# Varying an antibody Fv against an EthD domain-containing protein

The target was an EthD domain-containing protein: MASSSSEGAYVTVSYPRTSTLEFNTDYYVNNHLAIVDKHWRQFGLKGWTVVHFPEGDASGQHTQAILHFDNVQQFEKAMAANIPEVMEDLKNYSNELPVRWYGKVLGRSG

The starting Fv (heavy chain H: and light chain L:, each numbered sequentially; target residues have no prefix) was: VH: QVQLQESGPGLVKPSQTLSLTCSFSGFSISDPFTGAGWIRQPSGKGLEWLAHINDFGSISYNPSLKSRLTISKDTSKNQVSLKITSVTAADTAVYFCAHLRKIGKYKEYWGQGTLVTVSS VL: DIQMTQSTSSLSASVGDRVTITCRASQSINKALNWYQQKPGKAVKLLIYYASSLQSGVPSRFSGSGSGTDYTLTISSLQQEDFATYFCQQGLDVPYTFGQGTKLEIK

Every structure and binding outcome described here was predicted by computation, and none was measured.

## 1. H:N54R

The first design carried H:N54R in CDR-H2, and computed binding went down. The asparagine had formed a hydrogen bond with target E76. Arginine might seem a natural partner for that glutamate, but the mutant could not be placed reliably on the target. Its long side chain may have needed more room than the site offered. The starting design remained the baseline.

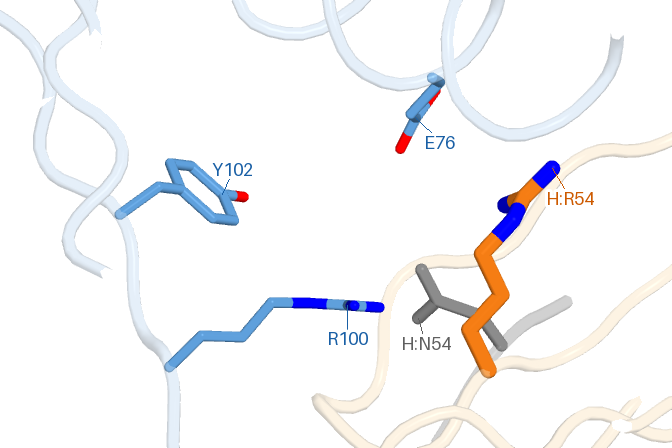
H:N54R is shown with the old side chain in gray, the new one in orange, and target E76, R100 and Y102 in blue. Dashes in these pictures mark polar contacts in a single prediction; only those that persist from model to model count as bonds in the text.

## 2. L:Y96R

The predicted effect of L:Y96R, in CDR-L3, was neutral. Both tyrosine and arginine only grazed target A80, which may be why such different side chains were tolerated. Elsewhere, H:P32 met L97, H:I103 shifted from L97 to L90, and H:N54 lost its hydrogen bond to E76. The mutation was not kept.

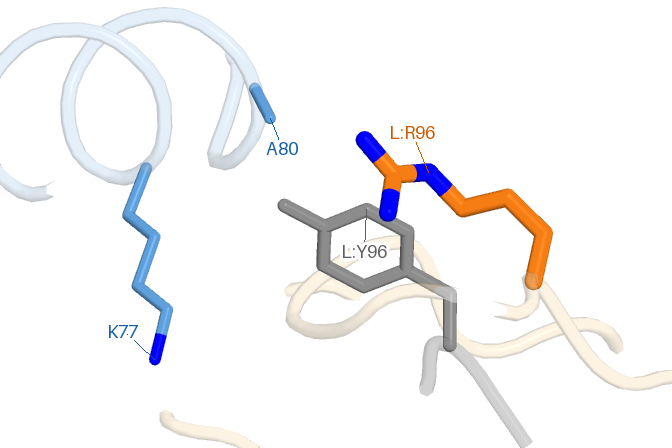
L:Y96R is shown beside target K77 and A80.

## 3. H:Y106Q

In CDR-H3, H:Y106Q left computed binding about level. The tyrosine had rested against target N82, whereas glutamine found no lasting partner, and the backbone hydrogen bond between H:G104 and M87 also disappeared. New contacts may have compensated: H:F33 met M87, H:F56 met F75, and H:K105 formed a salt bridge with E88. The baseline kept its tyrosine.

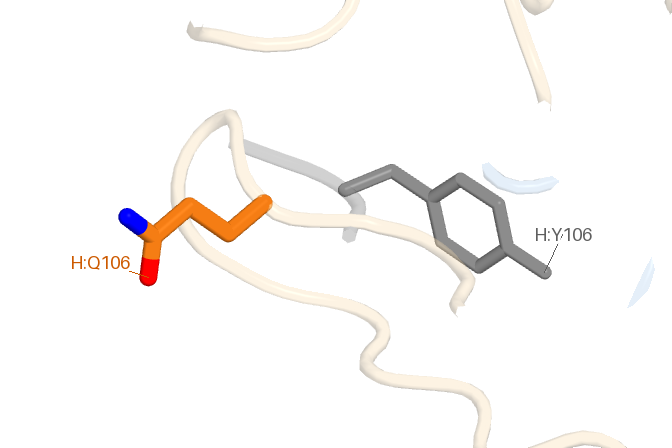
H:Y106Q is shown with the old binder laid onto the new pose and no target residue near enough to draw.

## 4. H:G104D

H:G104D, in the same loop, also made little difference to computed binding. Aspartate preserved the glycine's hydrogen bond to target M87, and H:I103 gained a contact with L90. The bond joined backbone to backbone, so it probably depended little on the side chain. Glycine was retained.

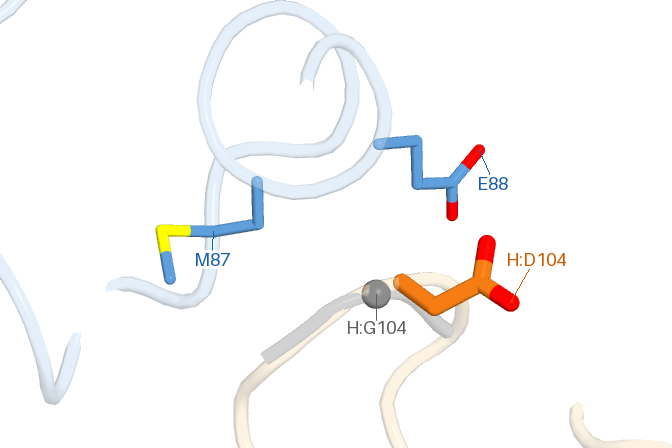
H:G104D appears with target M87 and E88.

## 5. L:Y49S

The framework mutation L:Y49S had a neutral predicted effect. Tyrosine had hydrogen-bonded to target E88, while the much shorter serine made no persistent contact. E88 formed a salt bridge with H:K105 instead, which may have offset the loss. The baseline did not change.

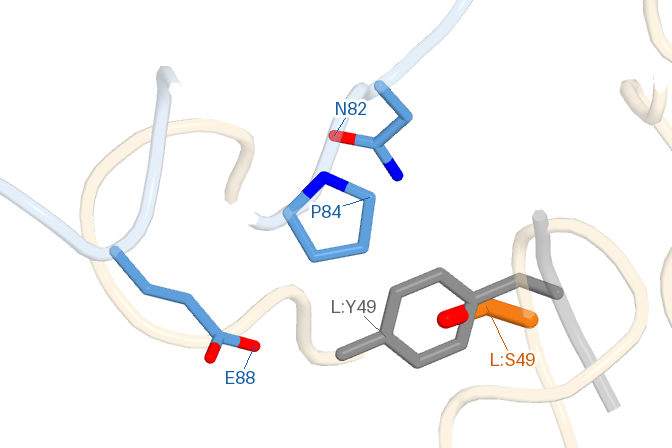
L:Y49S is drawn with target N82, P84 and E88.

## 6. L:Y50I

With L:Y50I in CDR-L2, computed binding went down sharply. The tyrosine had lain against target I83 and P84, where a loop runs into a helix. Isoleucine is hydrophobic but lacks the flat aromatic face that often suits a proline ring. That explanation remained tentative, since the design gave no dependable model of the complex. It was discarded.

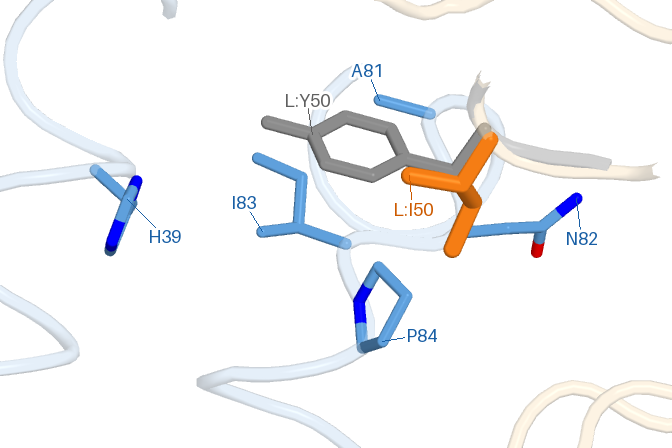
The L:Y50I variant is laid onto the earlier design's pose, near target H39, A81, N82, I83 and P84.

## 7. L:Y50L

The predicted effect of L:Y50L was strongly negative too. With the tyrosine that had covered I83 and P84 gone, the Fv's position was again uncertain. Leucine branches farther from the backbone than isoleucine, so the shared result pointed to the loss of tyrosine more than to one awkward shape. L:Y50 stayed.

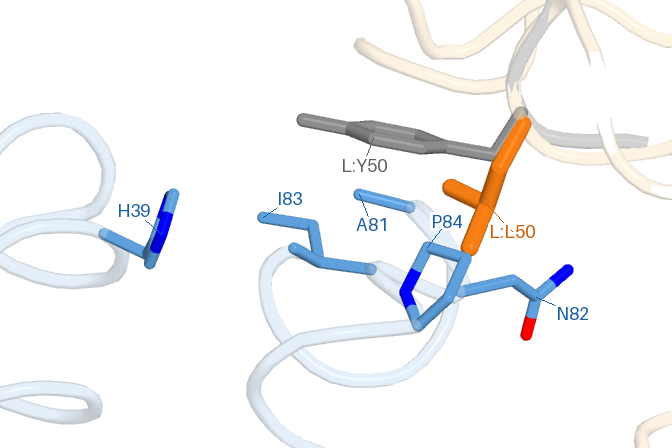
The L:Y50L variant is superimposed on the earlier design's pose, with target H39, A81, N82, I83 and P84.

## 8. H:F56L

Computed binding went up with H:F56L in CDR-H2. Phenylalanine had contacted target R100, W101 and Y102. Leucine kept only the contacts with the strand residues R100 and Y102, while in the other chain L:Y49 gained one with P84. A smaller hydrophobic side chain may have let the Fv settle more comfortably, although the contacts alone did not establish this. This design became the baseline.

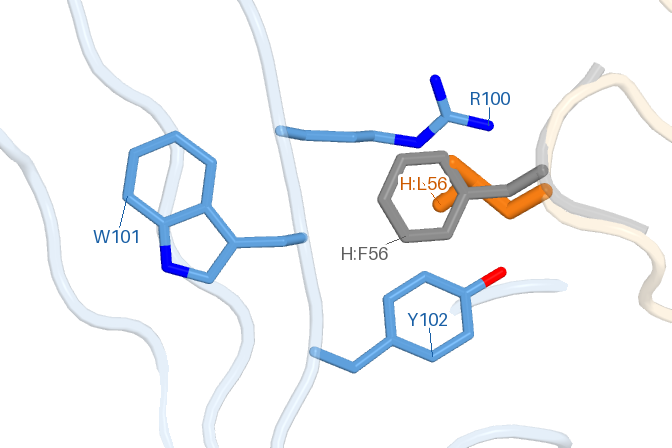
H:F56L is shown against target R100, W101 and Y102.

## 9. L:G91N

Adding L:G91N in CDR-L3 had a positive predicted effect. Glycine had only brushed target A80 and A81, but asparagine hydrogen-bonded to the backbone of A80. Alanine's side chain offers no polar partner, yet its backbone does, and a short amide apparently suited the gap. A hydrogen bond also appeared between H:S58 and E76. The mutation was carried forward with H:F56L.

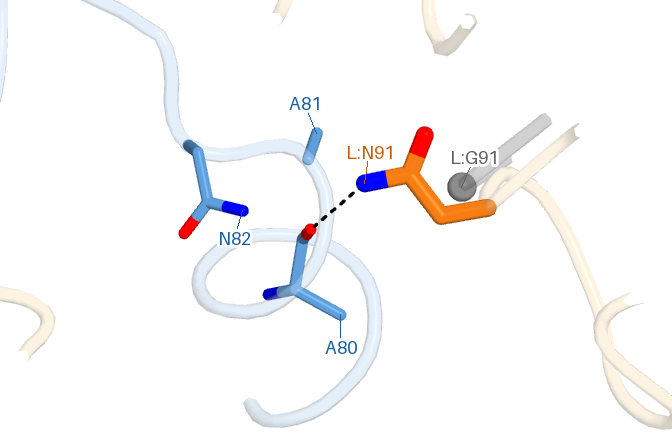
L:G91N appears beside target A80, A81 and N82.

## 10. H:S58Y

On that baseline, H:S58Y in CDR-H2 sent computed binding up. Serine had touched target E76 and hydrogen-bonded to it. Tyrosine gave up the bond but spread across V72, Q73 and E76 on the helix surface, and H:F33 gained a contact with L97. The broader packing seemed to be worth more than the polar interaction it replaced. H:S58Y joined the baseline.

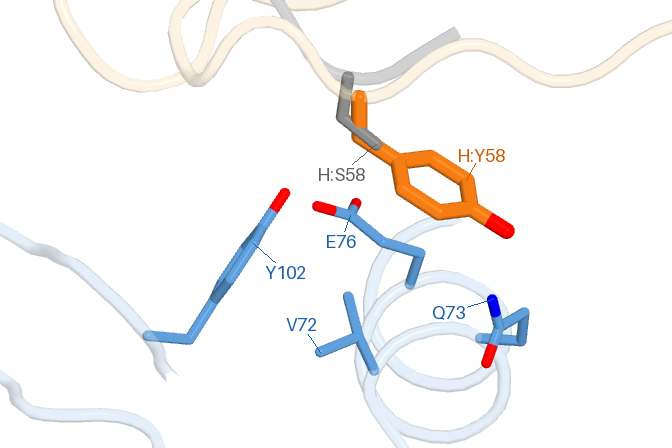
H:S58Y is drawn with target V72, Q73, E76 and Y102.

## 11. L:Y50V

L:Y50V, back in CDR-L2, had a large negative predicted effect. Valine touched target N82 and P84 but lost the tyrosine's contact with I83. The heavy chain was affected as well: H:P32 and H:F33 both left L97, while H:I103 met P98. A small side chain here may have changed how the whole Fv sat. The mutation was dropped.

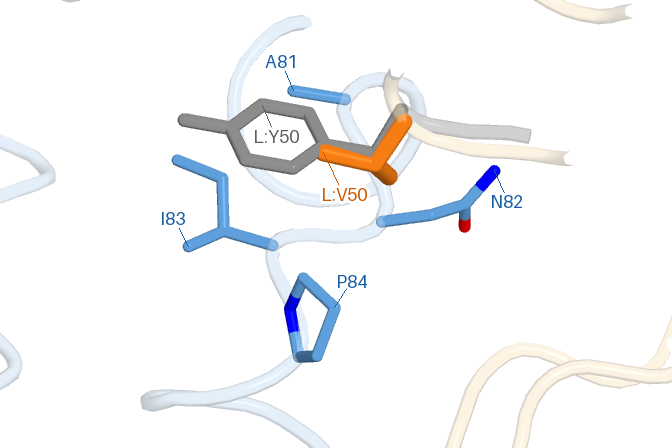
L:Y50V is shown near target A81, N82, I83 and P84.

## 12. H:Y58V

Computed binding held roughly steady with H:Y58V. Valine kept the contacts with target V72 and E76, lost Q73 and added Y102, suggesting that a compact nonpolar group could stand in for the ring. Other changes may have balanced out. H:K102 gained a salt bridge with E76 and L:Y96 settled against A80, while H:K105 and L:Y49 lost their interactions with E88. The baseline retained tyrosine.

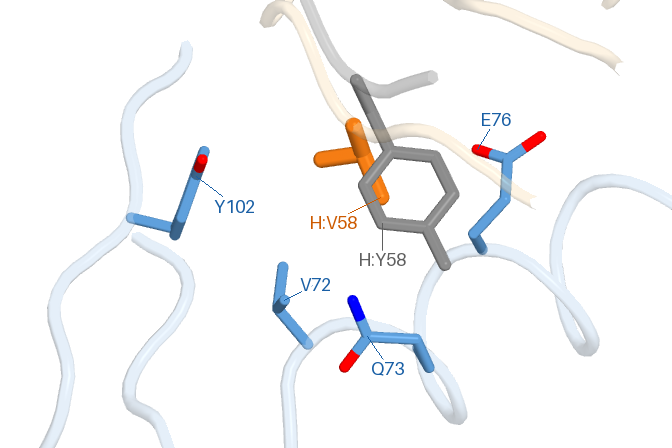
H:Y58V appears with target V72, Q73, E76 and Y102.

## 13. H:K102N

For H:K102N in CDR-H3, the predicted effect was neutral. Lysine had leaned against target M79, and asparagine instead hydrogen-bonded to that residue's backbone. One kind of contact apparently substituted for the other, with no evident need for the positive charge. The mutation was not adopted.

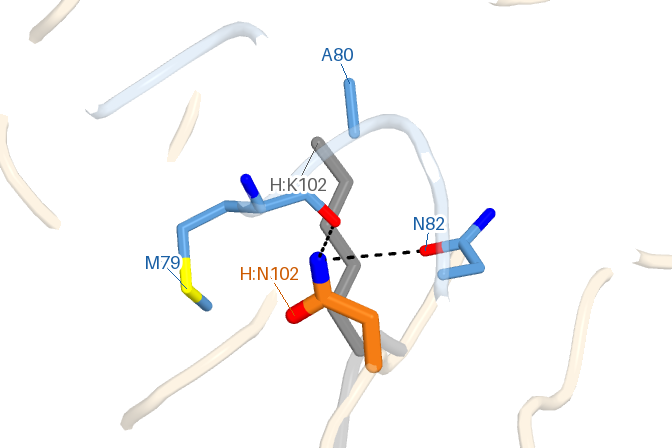
H:K102N is drawn beside target M79, A80 and N82.

## 14. H:K105H

Farther along CDR-H3, H:K105H produced no clear change in computed binding. In the baseline, lysine had lain against target E88, whereas histidine scarcely reached it. That packing therefore seemed to contribute little. Lysine stayed in place.

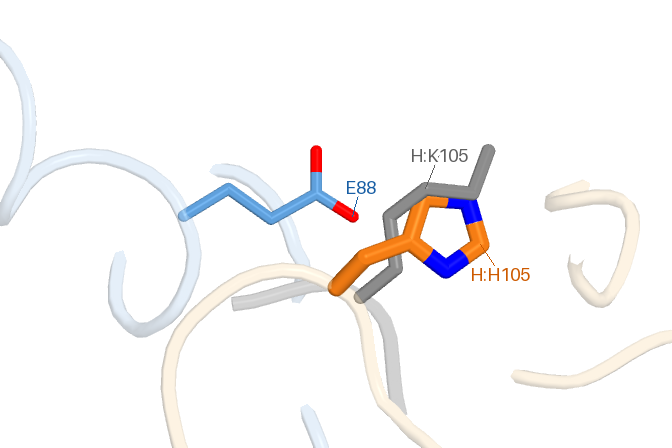
H:K105H is shown with target E88.

## 15. H:N54D

H:N54D in CDR-H2 left computed binding about where it was. The hydrogen bond to target E76 gave way to two negative charges close together, normally an unfavorable arrangement. L:Y96 gained a contact with A80, but the contacts did not fully explain the tolerance. Taken with the arginine design, this suggested that size mattered more than charge here. Asparagine was kept.

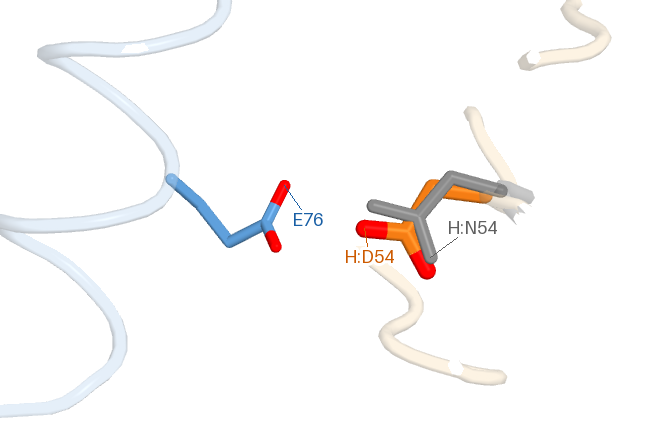
H:N54D appears next to target E76.

## 16. H:Y58T

Computed binding went down with H:Y58T. Of the tyrosine's partners, threonine kept E76 but lost V72 and Q73. H:P32 and H:F33 also came away from L97, while H:I103 met P98. Threonine resembles the tolerated valine with a hydroxyl in place of a methyl, and, like the original serine, it missed V72. Nonpolar contact with that residue was thus a plausible reason why tyrosine and valine did better. The baseline stood.

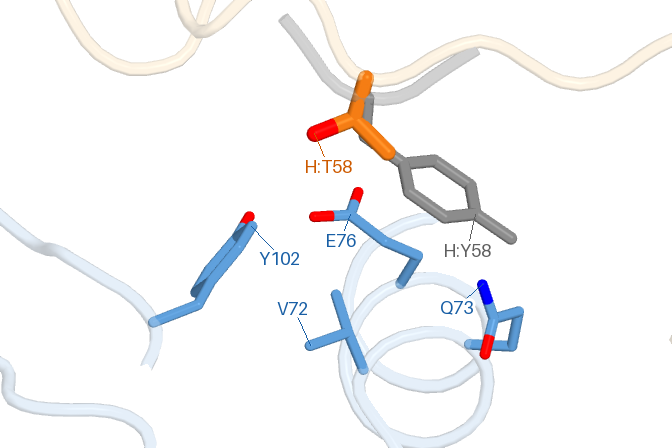
H:Y58T is shown among target V72, Q73, E76 and Y102.

## 17. L:Y50K

Under L:Y50K, computed binding dropped steeply. Lysine still lay against target I83 and P84, so merely reaching them was evidently not enough. In the heavy chain, H:P32 and H:F33 lost L97, and H:I103 moved from L90 to P98. A flexible, charged chain probably supported this nonpolar patch less well than a rigid ring. The design was set aside.

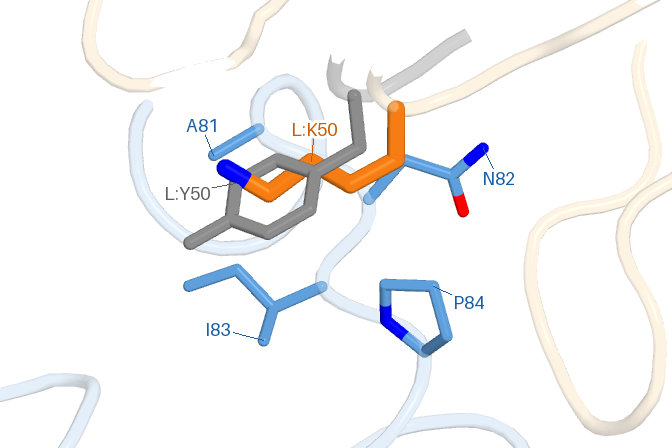
L:Y50K is drawn with target A81, N82, I83 and P84.

## 18. H:L56Q

The predicted effect of H:L56Q in CDR-H2 was negative. Glutamine kept the leucine's contacts with target R100 and Y102 and added a hydrogen bond to the R100 backbone. H:N54 also bonded to Y102, although H:P32 lost L97. The new bonds may not have repaid the cost of stripping water from a polar amide. Leucine was retained.

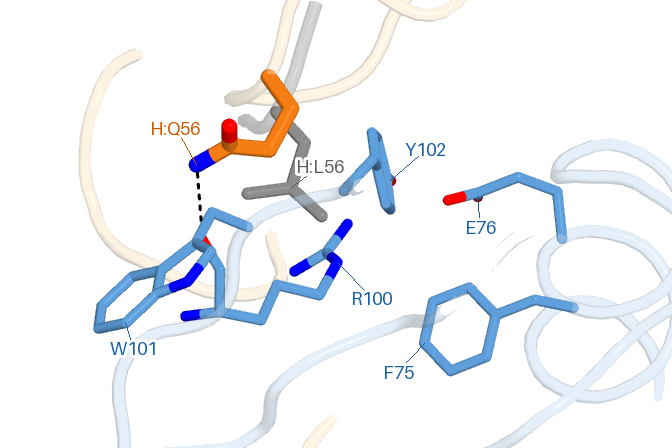
H:L56Q appears with target F75, E76, R100, W101 and Y102.

## The resulting design

The best design combined H:F56L, L:G91N and H:S58Y. Its computed binding was far above that of the start, and its interface was modelled with confidence.

Its sequence was: VH: QVQLQESGPGLVKPSQTLSLTCSFSGFSISDPFTGAGWIRQPSGKGLEWLAHINDLGYISYNPSLKSRLTISKDTSKNQVSLKITSVTAADTAVYFCAHLRKIGKYKEYWGQGTLVTVSS VL: DIQMTQSTSSLSASVGDRVTITCRASQSINKALNWYQQKPGKAVKLLIYYASSLQSGVPSRFSGSGSGTDYTLTISSLQQEDFATYFCQQNLDVPYTFGQGTKLEIK

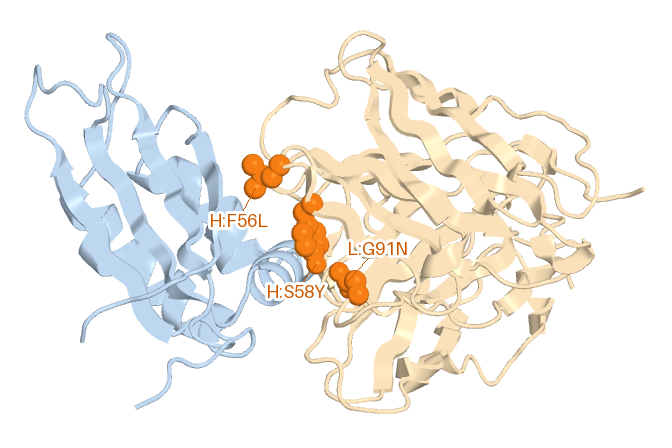
The whole final complex is shown with the target in pale blue, the binder in pale orange, and the side chains that differ from the start as orange spheres.

## What this target wants from a binder

The predictions most strongly favored keeping tyrosine at L:50, against target I83 and P84. They also favored leucine over phenylalanine or glutamine at H:56, beside R100 and Y102, and an asparagine at L:91 to reach the A80 backbone. At H:58 they preferred enough nonpolar surface to cover V72, which either tyrosine or valine supplied.

Around these positions, H:F33 lay against M79, L97, P98 and R100, and L:L92 against F43. Salt bridges joined H:D55 to R100 and L:D93 to K77, and L:N30 hydrogen-bonded to Q42. These binder residues were never mutated, so their individual importance remained untested. The single substitutions tried in CDR-H3 and at L:49 and L:96 were tolerated but brought no clear gain.

The predictions argued against aliphatic residues or lysine at L:50, arginine in place of a short side chain at H:54, glutamine at H:56, and small hydroxyl-bearing residues at H:58. At those last two positions, they favored well-fitting nonpolar contact over an extra hydrogen bond.